# Side-chain swaps in a minibinder against an Ole e 1 family protein

The target was a pollen Ole e 1 allergen and extensin family protein from Brassicaceae.

Target sequence: MGTSVLKALRYLLLFNISLTFIYTNEVSSASPVTLPAAKMSRRLVAVQGMVYCKSCKYSGIDTLLEASPLQGATVKLACNNTKRGVTMETKTDKNGYFFMLAPNKLTSYAFHTCRAWPTNPGSAAATCTVPSQLNSGTTGARLKPSKSINIAERDYVLFSVGPFAFEPACTR

Starting binder sequence: DLIDEAEKNFDKMISQNMSAEQLKKQLAGLDKFYDDVKREYEEKRASGGGDGSEEEEEAFAKVERLYKFYETMLVKEIYLLQ

A model of the two together, with the target as the first chain:
């Protein structure tokens, strides 16, 4: 009885399509527990963007000419509503793309309190470790509304930031 | 690390060429599972029967991190397939 959380942790650590498929069948056969009729109309926040590695040729110049995608970079989202901050992080994929969902308590109407910027170039960055100021990548970029999306019956406003970059430590 | 293992497991699942419909079913199941675990955890804590409450709080925090990671990855994949 006092081990249900530990069982849940073990289940999620062993995450397997067969296990989740069995649980989804249980959901389909049972009456869903629905939210109260007072439906919230506000939209949630999703954030996307790109991170690149600049070439030494353009170090210190505001351009992405000859830049390449940077996989494994950490991007931080920080939102400062008045009483408590919300922070979260994600990593860029093999194309230098990142996508993250803000916590549900942050609604799209509060997006102006948020900044996003890359904080760590990642272990695979090799020499590309110097932050670039491009698009406010060192101080935090404001979120730009892009479009509304509906995913699995949830409404999001998708915001874009950047693109951001790191520069190689160039020795000449 | 906890998220590194979760990422490996997620990548393995995605390699099976899942459709957006299948991913939506996975997300619905994940949401239901997490809601049930959270409800049971909060009920136990409210009743004051939480033996080793510090250990259970740490375990539940890990469950929350794993849930948010899988939720984010599933939503991302569904979005990219649309």
């Amino acid at each position: 009885m006092g081990t249900s959380v530990l069982k849940a942790l073990r289940y999620l650590l062993l995450f397997n399509i067969s296990l989740t498929f069995i649980y989804t069948n249980e959901v389909s056969s049972a009456s869903p527990v629905t939210l109260p009729a007072a439906k919230m109309s506000r939209r949630l926040v999703a954030v996307q963007g790109m991170v690149y590695c600049k070439s030494c040729k353009y170090s210190g110049i505001d351009t992405l000419l000859e830049a390449s995608p940077l996989q494994g970079a950490t991007v931080k989202l920080a939102c400062n509503n008045t009483k408590r901050g919300v922070t979260m992080e994600t990593k860029t994929d093999k194309n230098g793309y990142f996508f993250m969902l803000a916590p549900n308590k942050l609604t799209s109407y509060a997006f102006h309190t948020c900044r996003a910027w890359p904080t760590n170039p990642g272990s695979a960055a090799a020499t590309c470790t110097v932050p670039s100021q491009l698009n406010s990548g060192t101080t935090g970029a404001r979120l730009k509304p892009s479009k509304s999306i509906n995913i699995a019956e949830r409404d999001y406003v998708l915001f874009s930031v950047g693109p951001f970059a790191f520069e190689p430590a160039c020795t000449r | 690390d906890l998220i590194d293992e979760a990422e490996k497991n997620f990548d393995k699942m995605i390699s099976q060429n899942m459709s957006a419909e299948q991913l939506k079913k996975q997300l619905a199941g994940l949401d239901k599972f997490y809601d049930d675990v959270k409800r049971e955890y909060e009920e136990k804590r409210a009743s004051g029967g939480g033996d080793g409450s510090e250990e259970e709080e740490e375990a539940f925090a890990k469950v929350e991190r794993l849930y948010k990671f899988y939720e984010t990855m599933l939503v991302k994949e569904i979005y990219l397939l649309q």

All structures and binding effects here were predicted by computation, and none was measured.

## 1. V37G, L66K and Y70W

Of the two, the starting design and the V37G, L66K, Y70W variant, the better predicted binder was by far the starting design. Binder V37, on helix 2, had rested against target A8. On helix 3, binder L66 had covered target L12 and L13, while binder Y70 had touched target L12 and hydrogen-bonded to its backbone. The variant could not be placed reliably. Flexible glycine, charged lysine or bulky tryptophan could each have upset this nonpolar patch. The starting design remained the current lead.

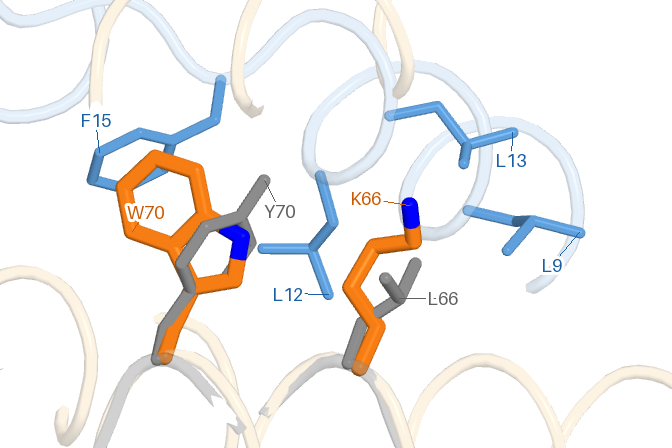
L66K and Y70W laid onto the earlier pose near target L9, L12, L13 and F15, with old side chains gray, new ones orange and target residues blue. Dashes in these pictures mark polar contacts in a single prediction; the text goes by what most predictions agree on, which may be fewer bonds.

## 2. Y41I, A59F and Y79F

Honestly, the Y41I, A59F, Y79F mutant looked like a long way backward in predicted binding. Binder Y41 had leaned on target V5, and binder A59 had grazed target V5, L6 and L9. Binder Y79 had lain against target K147, I149, I151 and L158, hydrogen-bonding to the lysine. No dependable complex emerged, and the damage could not be assigned to any one swap.

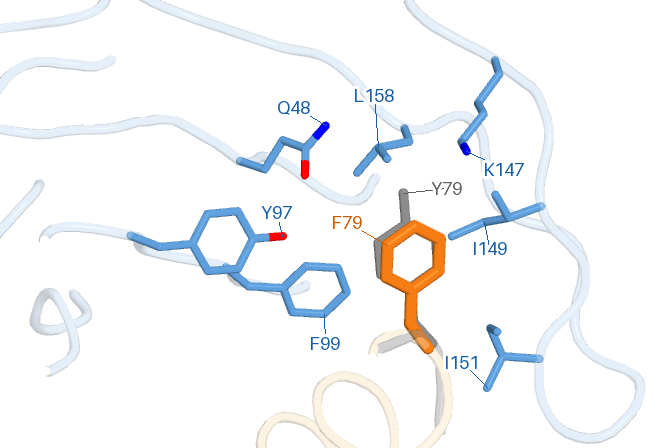
Y79F laid onto the earlier pose, among target residues including K147, I149, I151 and L158.

## 3. L80Y

With L80Y, the predicted affinity for the target fell. Binder L80, near the end of helix 3, had sat against target Y97. The new tyrosine found no lasting partner, and the distant hydrogen bond from binder E40 to target S4 also disappeared. Leucine probably fitted beside the target ring better than a larger, more rigid side chain, and it was kept.

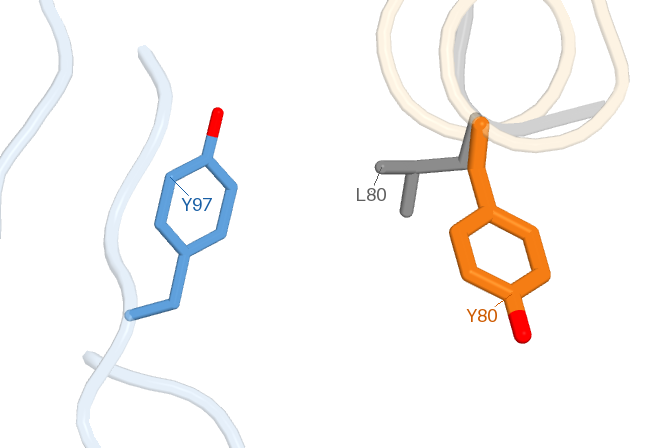
L80Y beside target Y97.

## 4. L2I, Q26Y and K76V

Computed for L2I, Q26Y and K76V together: much weaker binding to the target. Binder L2, on helix 1, had touched target L13, and binder Q26 had skimmed target I17, T20, F21 and T24. Binder K76 had formed a salt bridge with target D93 and lain along target Y97 and F99. Valine had neither lysine's charge nor its reach, but without a trustworthy pose or separate tests, that was only one possible cause.

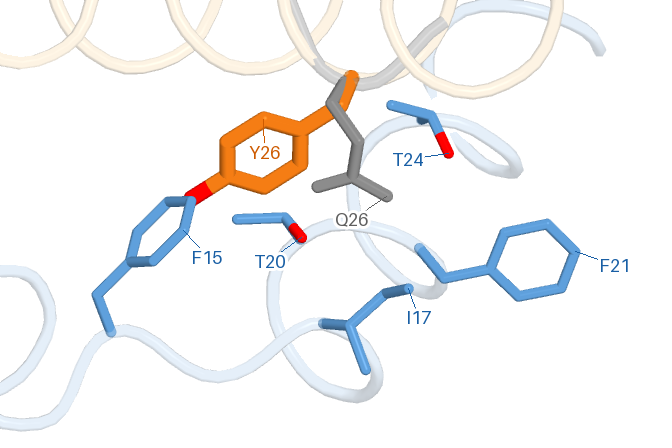
Q26Y laid onto the earlier pose near target I17, T20, F21 and T24.

## 5. F60V

So, the F60V variant versus the current lead: the variant was predicted to bind far more weakly. Binder F60, on helix 3, had pressed against target V5, and after this single swap the binder had no well-defined position on the target. Valine was probably too short to fill the ring's space, and its branching near the backbone may also have weakened the helix.

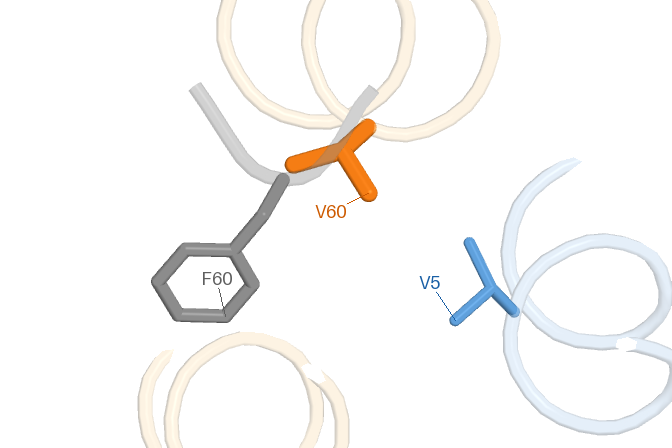
F60V beside target V5.

## 6. L2I, M18I and L80M

Applied to the current lead, L2I, M18I and L80M strongly disfavored predicted binding. Binder L2 had met target L13, and binder L80 had met target Y97, whereas binder M18 lay in a loop without a regular target partner. All the swaps preserved nonpolar character, yet no convincing arrangement was found. The contacts did not explain so large a loss.

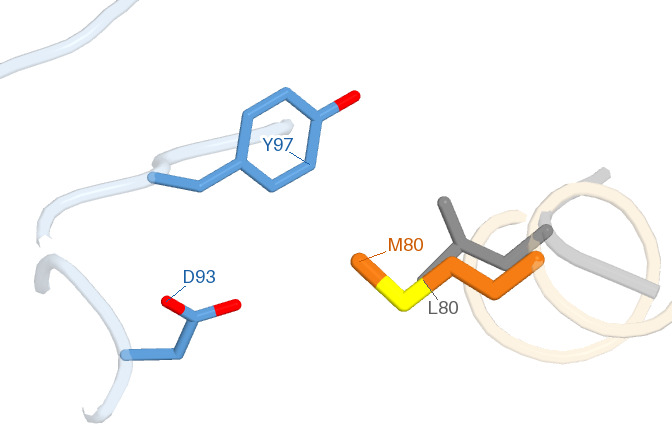
L80M laid onto the earlier pose near target D93 and Y97.

## 7. V37P

Between the current lead and the V37P variant, the lead was the better predicted binder by a wide margin. Binder V37 had supplied a compact nonpolar partner for target A8, and the variant could not be positioned with confidence. Proline, which lacks the backbone hydrogen needed for helical bonding, likely distorted helix 2. Glycine, tried here with other swaps in step 1, was also a poor helix former.

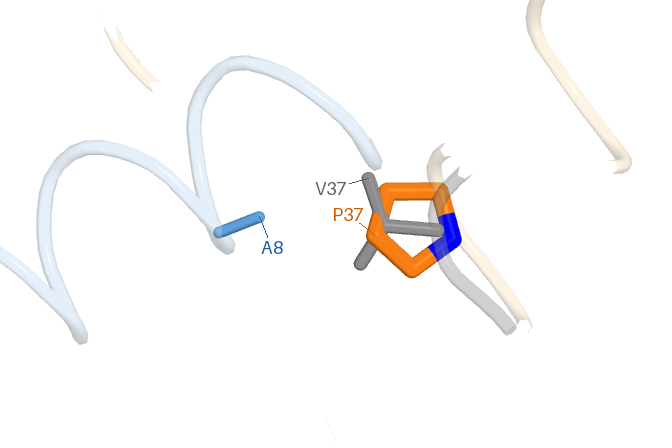
V37P laid onto the earlier pose beside target A8.

## 8. Y67F

Honestly, the Y67F mutant looked like an improvement in predicted binding. Binder Y67, on helix 3, had only brushed target R154, and the phenylalanine made no consistent target contact. Elsewhere, binder Q26 settled against target I17. Removing the hydroxyl may have let the helices sit differently, although the local contacts did not account for the gain. Y67F was carried forward in the new lead.

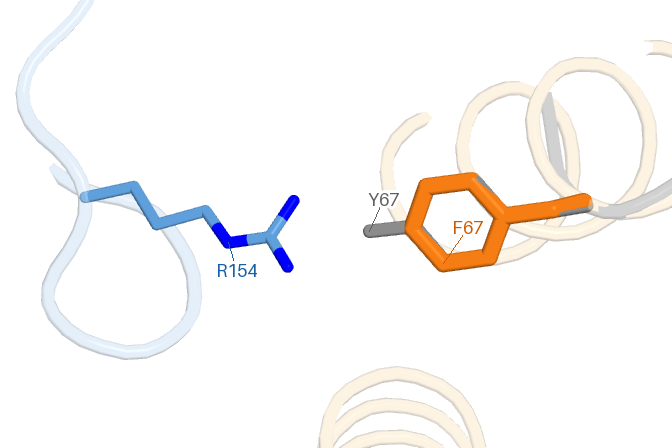
Y67F near target R154.

## 9. D36K

With D36K, the modelled affinity stayed about where it was. Binder D36, on helix 2, had hydrogen-bonded to target Y23, while the lysine had no persistent partner. Losing the bond and reversing the charge cost little, perhaps because water could satisfy the tyrosine equally well. The swap was not kept.

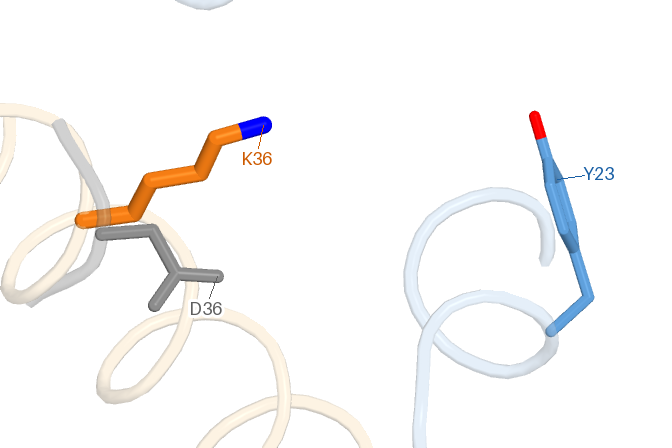
D36K near target Y23.

## 10. Q26Y

Computed for Q26Y alone: essentially unaltered binding. In the current lead, binder Q26 touched target I17 and hydrogen-bonded to its backbone and to target T20. The tyrosine gave these up and rested against target T20, so ring contact may have offset the lost bonds. The lead stayed unchanged. This tolerance hinted that the other swaps had mattered more in step 4, though that background lacked Y67F.

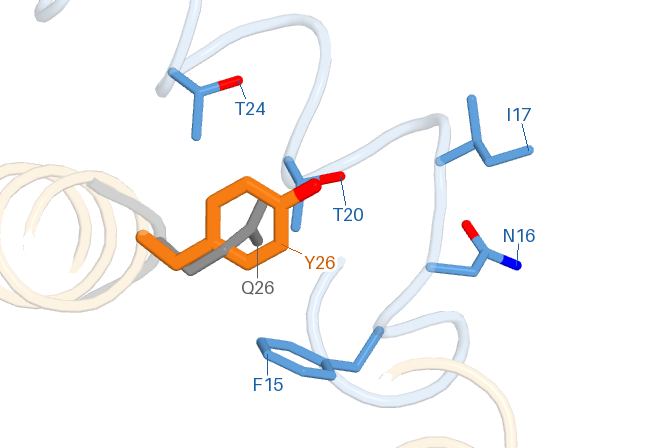
Q26Y near target F15, N16, I17, T20 and T24.

## 11. E71D

So, E71D versus the current lead: the variant bound far more weakly in the prediction. Binder E71, on helix 3, had stretched across target L101 and formed a salt bridge with target R154. Aspartate scarcely reached either. Binder K68 also lost its hold on target L101 and A102, and binder T72 left target M100. New contacts from binder K32 to target V27 and binder F33 to target L19 did not compensate. Since the charge was unchanged, the likely lesson was reach: this site seemed to need glutamate's extra methylene group.

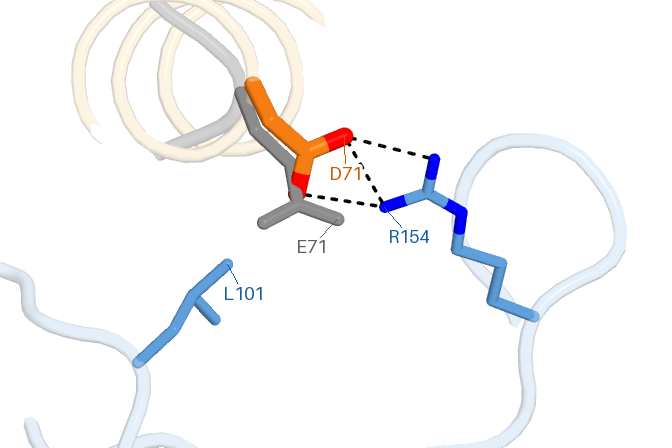
E71D beside target L101 and R154.

## 12. V37W, E40Y and V75Y

Applied to the current lead, V37W, E40Y and V75Y heavily disfavored computed binding. Binder V37 had faced target A8, and binder V75 had nestled among target F99, L101, I151 and Y156. Binder E40 had no stable contact in this lead. The variant yielded no reliable pose. Large rings may have overcrowded either valine site, but the swaps were not separated, and all were discarded.

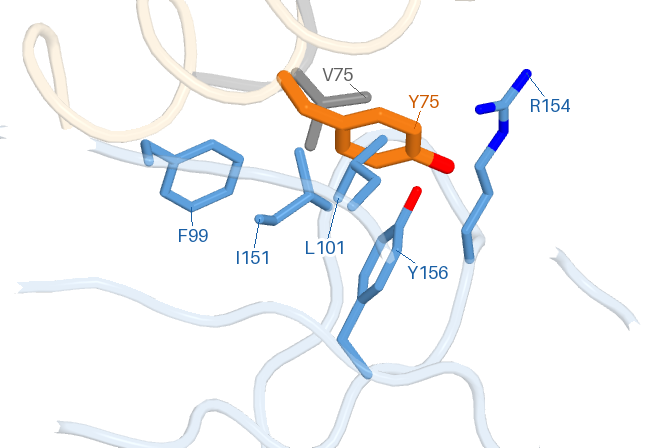
V75Y laid onto the earlier pose among target F99, L101, I151, R154 and Y156.

## 13. L2V, Q26K and D31I

Of the two, the current lead and the L2V, Q26K, D31I variant, the better predicted binder was the variant. Binder V2 preserved the contact with target L13. Binder K26 lost glutamine's hydrogen bonds and only skirted target I17, T20 and F21. Binder I31 lay against target R154, replacing aspartate's salt bridge.

Meanwhile, binder L27 moved from target R154 to target I151 and A152, binder K68 gained a hydrogen bond to target N104, and binder V75 and Y79 left target I151. A more nonpolar face on helix 2 may have suited this region, but no swap could be credited alone. All three entered the lead.

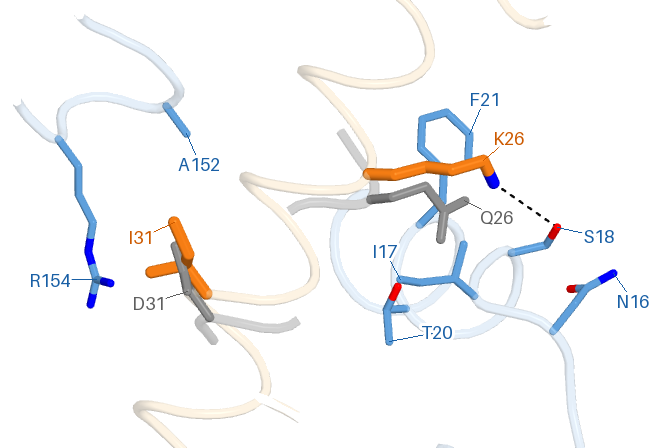
Q26K and D31I with target residues including I17, T20, F21, A152 and R154.

## 14. E56L

Honestly, the E56L mutant looked like a wash in the predictions. Binder E56, early in helix 3, had made glancing contact with target G2 and V5, and the leucine merely grazed target G2. The pose shifted, but the added nonpolar surface apparently found little to bury itself against. The lead kept its glutamate.

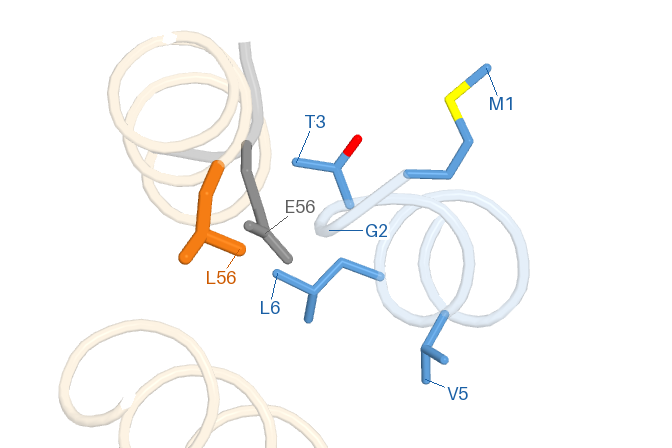
E56L near target M1, G2, T3, V5 and L6.

## 15. G29Y, F33L and K76Y

With G29Y, F33L and K76Y, the expected affinity fell steeply. Binder G29 had hardly met target T24, and its replacement reached target Y11 and Y23. Binder F33 had spanned target A8, Y11, L12 and Y23, but leucine retained only target Y11. Binder Y76 stayed against target Y97 and F99 without lysine's salt bridge to target D93.

Elsewhere, binder K26 gained a hydrogen bond to target T20, and binder L80 left target Y97. Losing phenylalanine's broad coverage was a plausible cause, though it was not isolated.

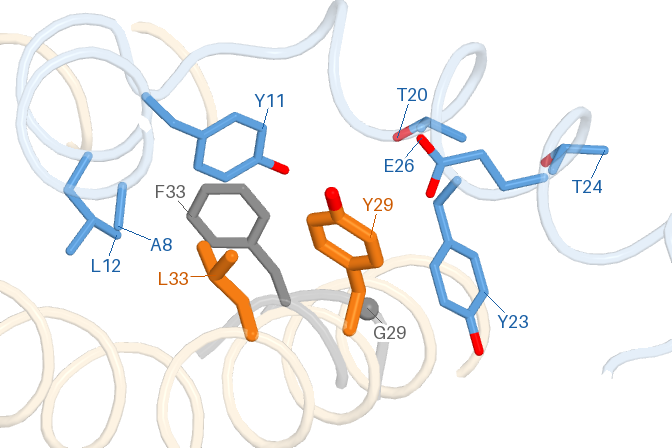
F33L and G29Y with target residues including A8, Y11, L12, Y23 and T24.

## 16. Y79F

Computed for Y79F: tighter binding to the target. Binder Y79 had touched target K147, I149 and L158, by now without its original hydrogen bond. Phenylalanine kept those partners and added target F99, S148 and Y156, suggesting that the ring settled better into this largely nonpolar strand surface without a hydroxyl.

Binder K24, L27 and I31 gained contacts with target I151, Y156 and A152, respectively. Binder L27 left target A152, binder I78 left target I151, and binder K76 lost its salt bridge to target D93. Y79F joined the lead, although it had been discarded in step 2 with other swaps on an earlier background.

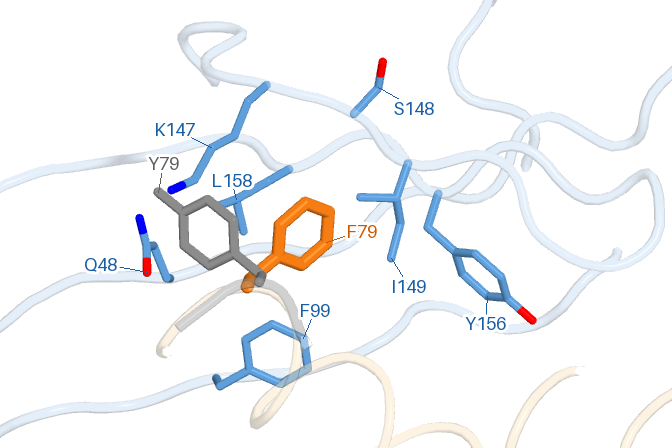
Y79F among target F99, K147, S148, I149, Y156 and L158.

## 17. K26E

So, the K26E variant versus the current lead: they were predicted to bind about equally. Binder K26 had come to rest on target I17. Glutamate instead hydrogen-bonded to target T20, and binder I31 picked up target I151. As in step 10, this position seemed able to trade one modest contact for another. Lysine stayed.

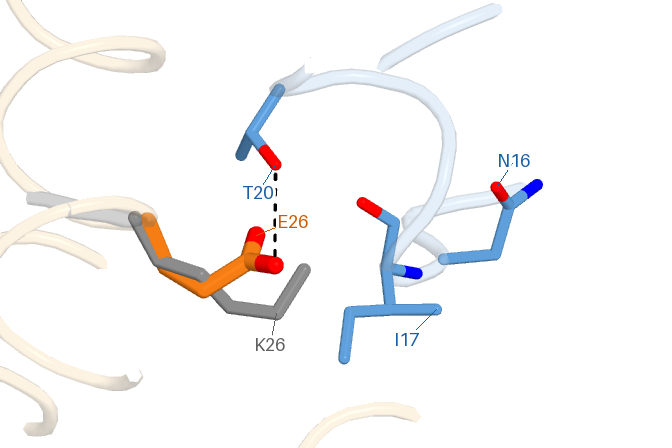
K26E near target N16, I17 and T20.

## 18. I31L, K68H and F79D

Applied to the current lead, I31L, K68H and F79D greatly disfavored modelled binding. Binder L31 kept isoleucine's contact with target R154 but lost target A152. Binder K68 had touched target L101 and hydrogen-bonded to the backbone of target A102, whereas histidine bonded to the backbone of target L101.

Binder D79 formed a salt bridge with target K147 and touched target I149, abandoning the rest of the ring's patch. Binder L27, I78 and L80 also lost target Y156, I149 and Y97, respectively. The new charge pair probably could not replace the ring's buried surface, though the other swaps may have contributed.

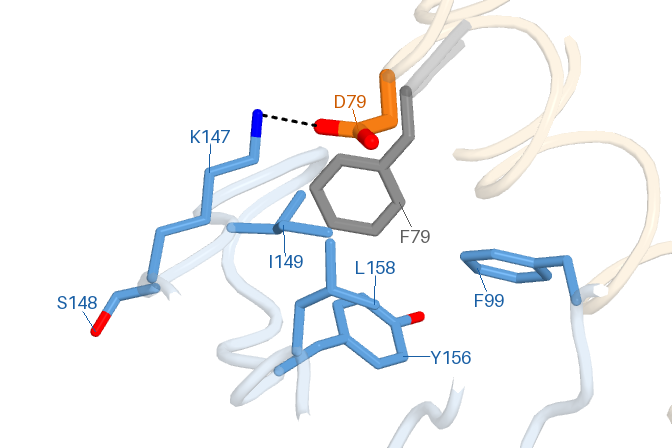
F79D among target F99, K147, S148, I149, Y156 and L158.

## The final design and what the target wanted

The best design was the lead from step 16, carrying L2V, Q26K, D31I, Y67F and Y79F. It was predicted to bind far better than the start, with a confidently modelled interface.

Final binder sequence: DVIDEAEKNFDKMISQNMSAEQLKKKLAGLIKFYDDVKREYEEKRASGGGDGSEEEEEAFAKVERLFKFYETMLVKEIFLLQ

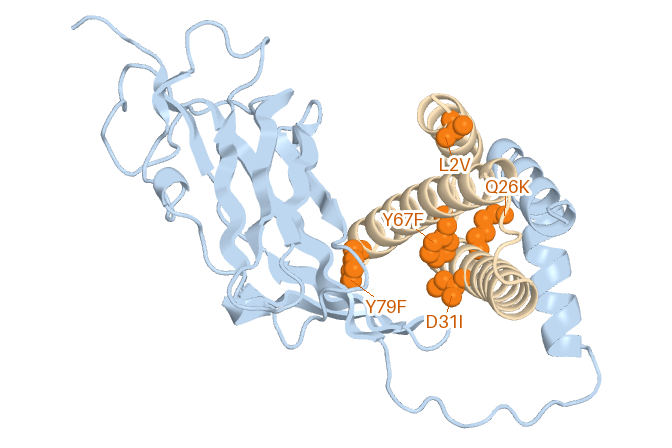
The whole final complex, with the target pale blue, the binder pale orange and the side chains changed from the start as orange spheres.

The predictions favored nonpolar coverage of two target surfaces. Against the target's N-terminal helix, from V5 to L13, the binder presented F33, V37, Y41, F60, V63, L66 and Y70. Single swaps supported a large ring over valine at binder position 60 and valine over proline at 37. Evidence for keeping binder F33, Y41, L66 and Y70 came only from contacts and combined swaps.

Against the target's strands, the predictions favored phenylalanine at binder position 79, leucine at 80 and, less certainly, compact valine at 75. Binder position 71 called for glutamate, long enough to pair with target R154. Nearby, phenylalanine was preferred to tyrosine at binder position 67, and isoleucine at 31 belonged to a favorable combination. Binder positions 26, 36 and 56 tolerated quite different chemistry.

The predictions argued against proline within helix 2 and against shortening the side chains at binder positions 60 and 71. More tentatively, they argued against crowding the interface valine sites with rings or putting a charge in place of binder F79.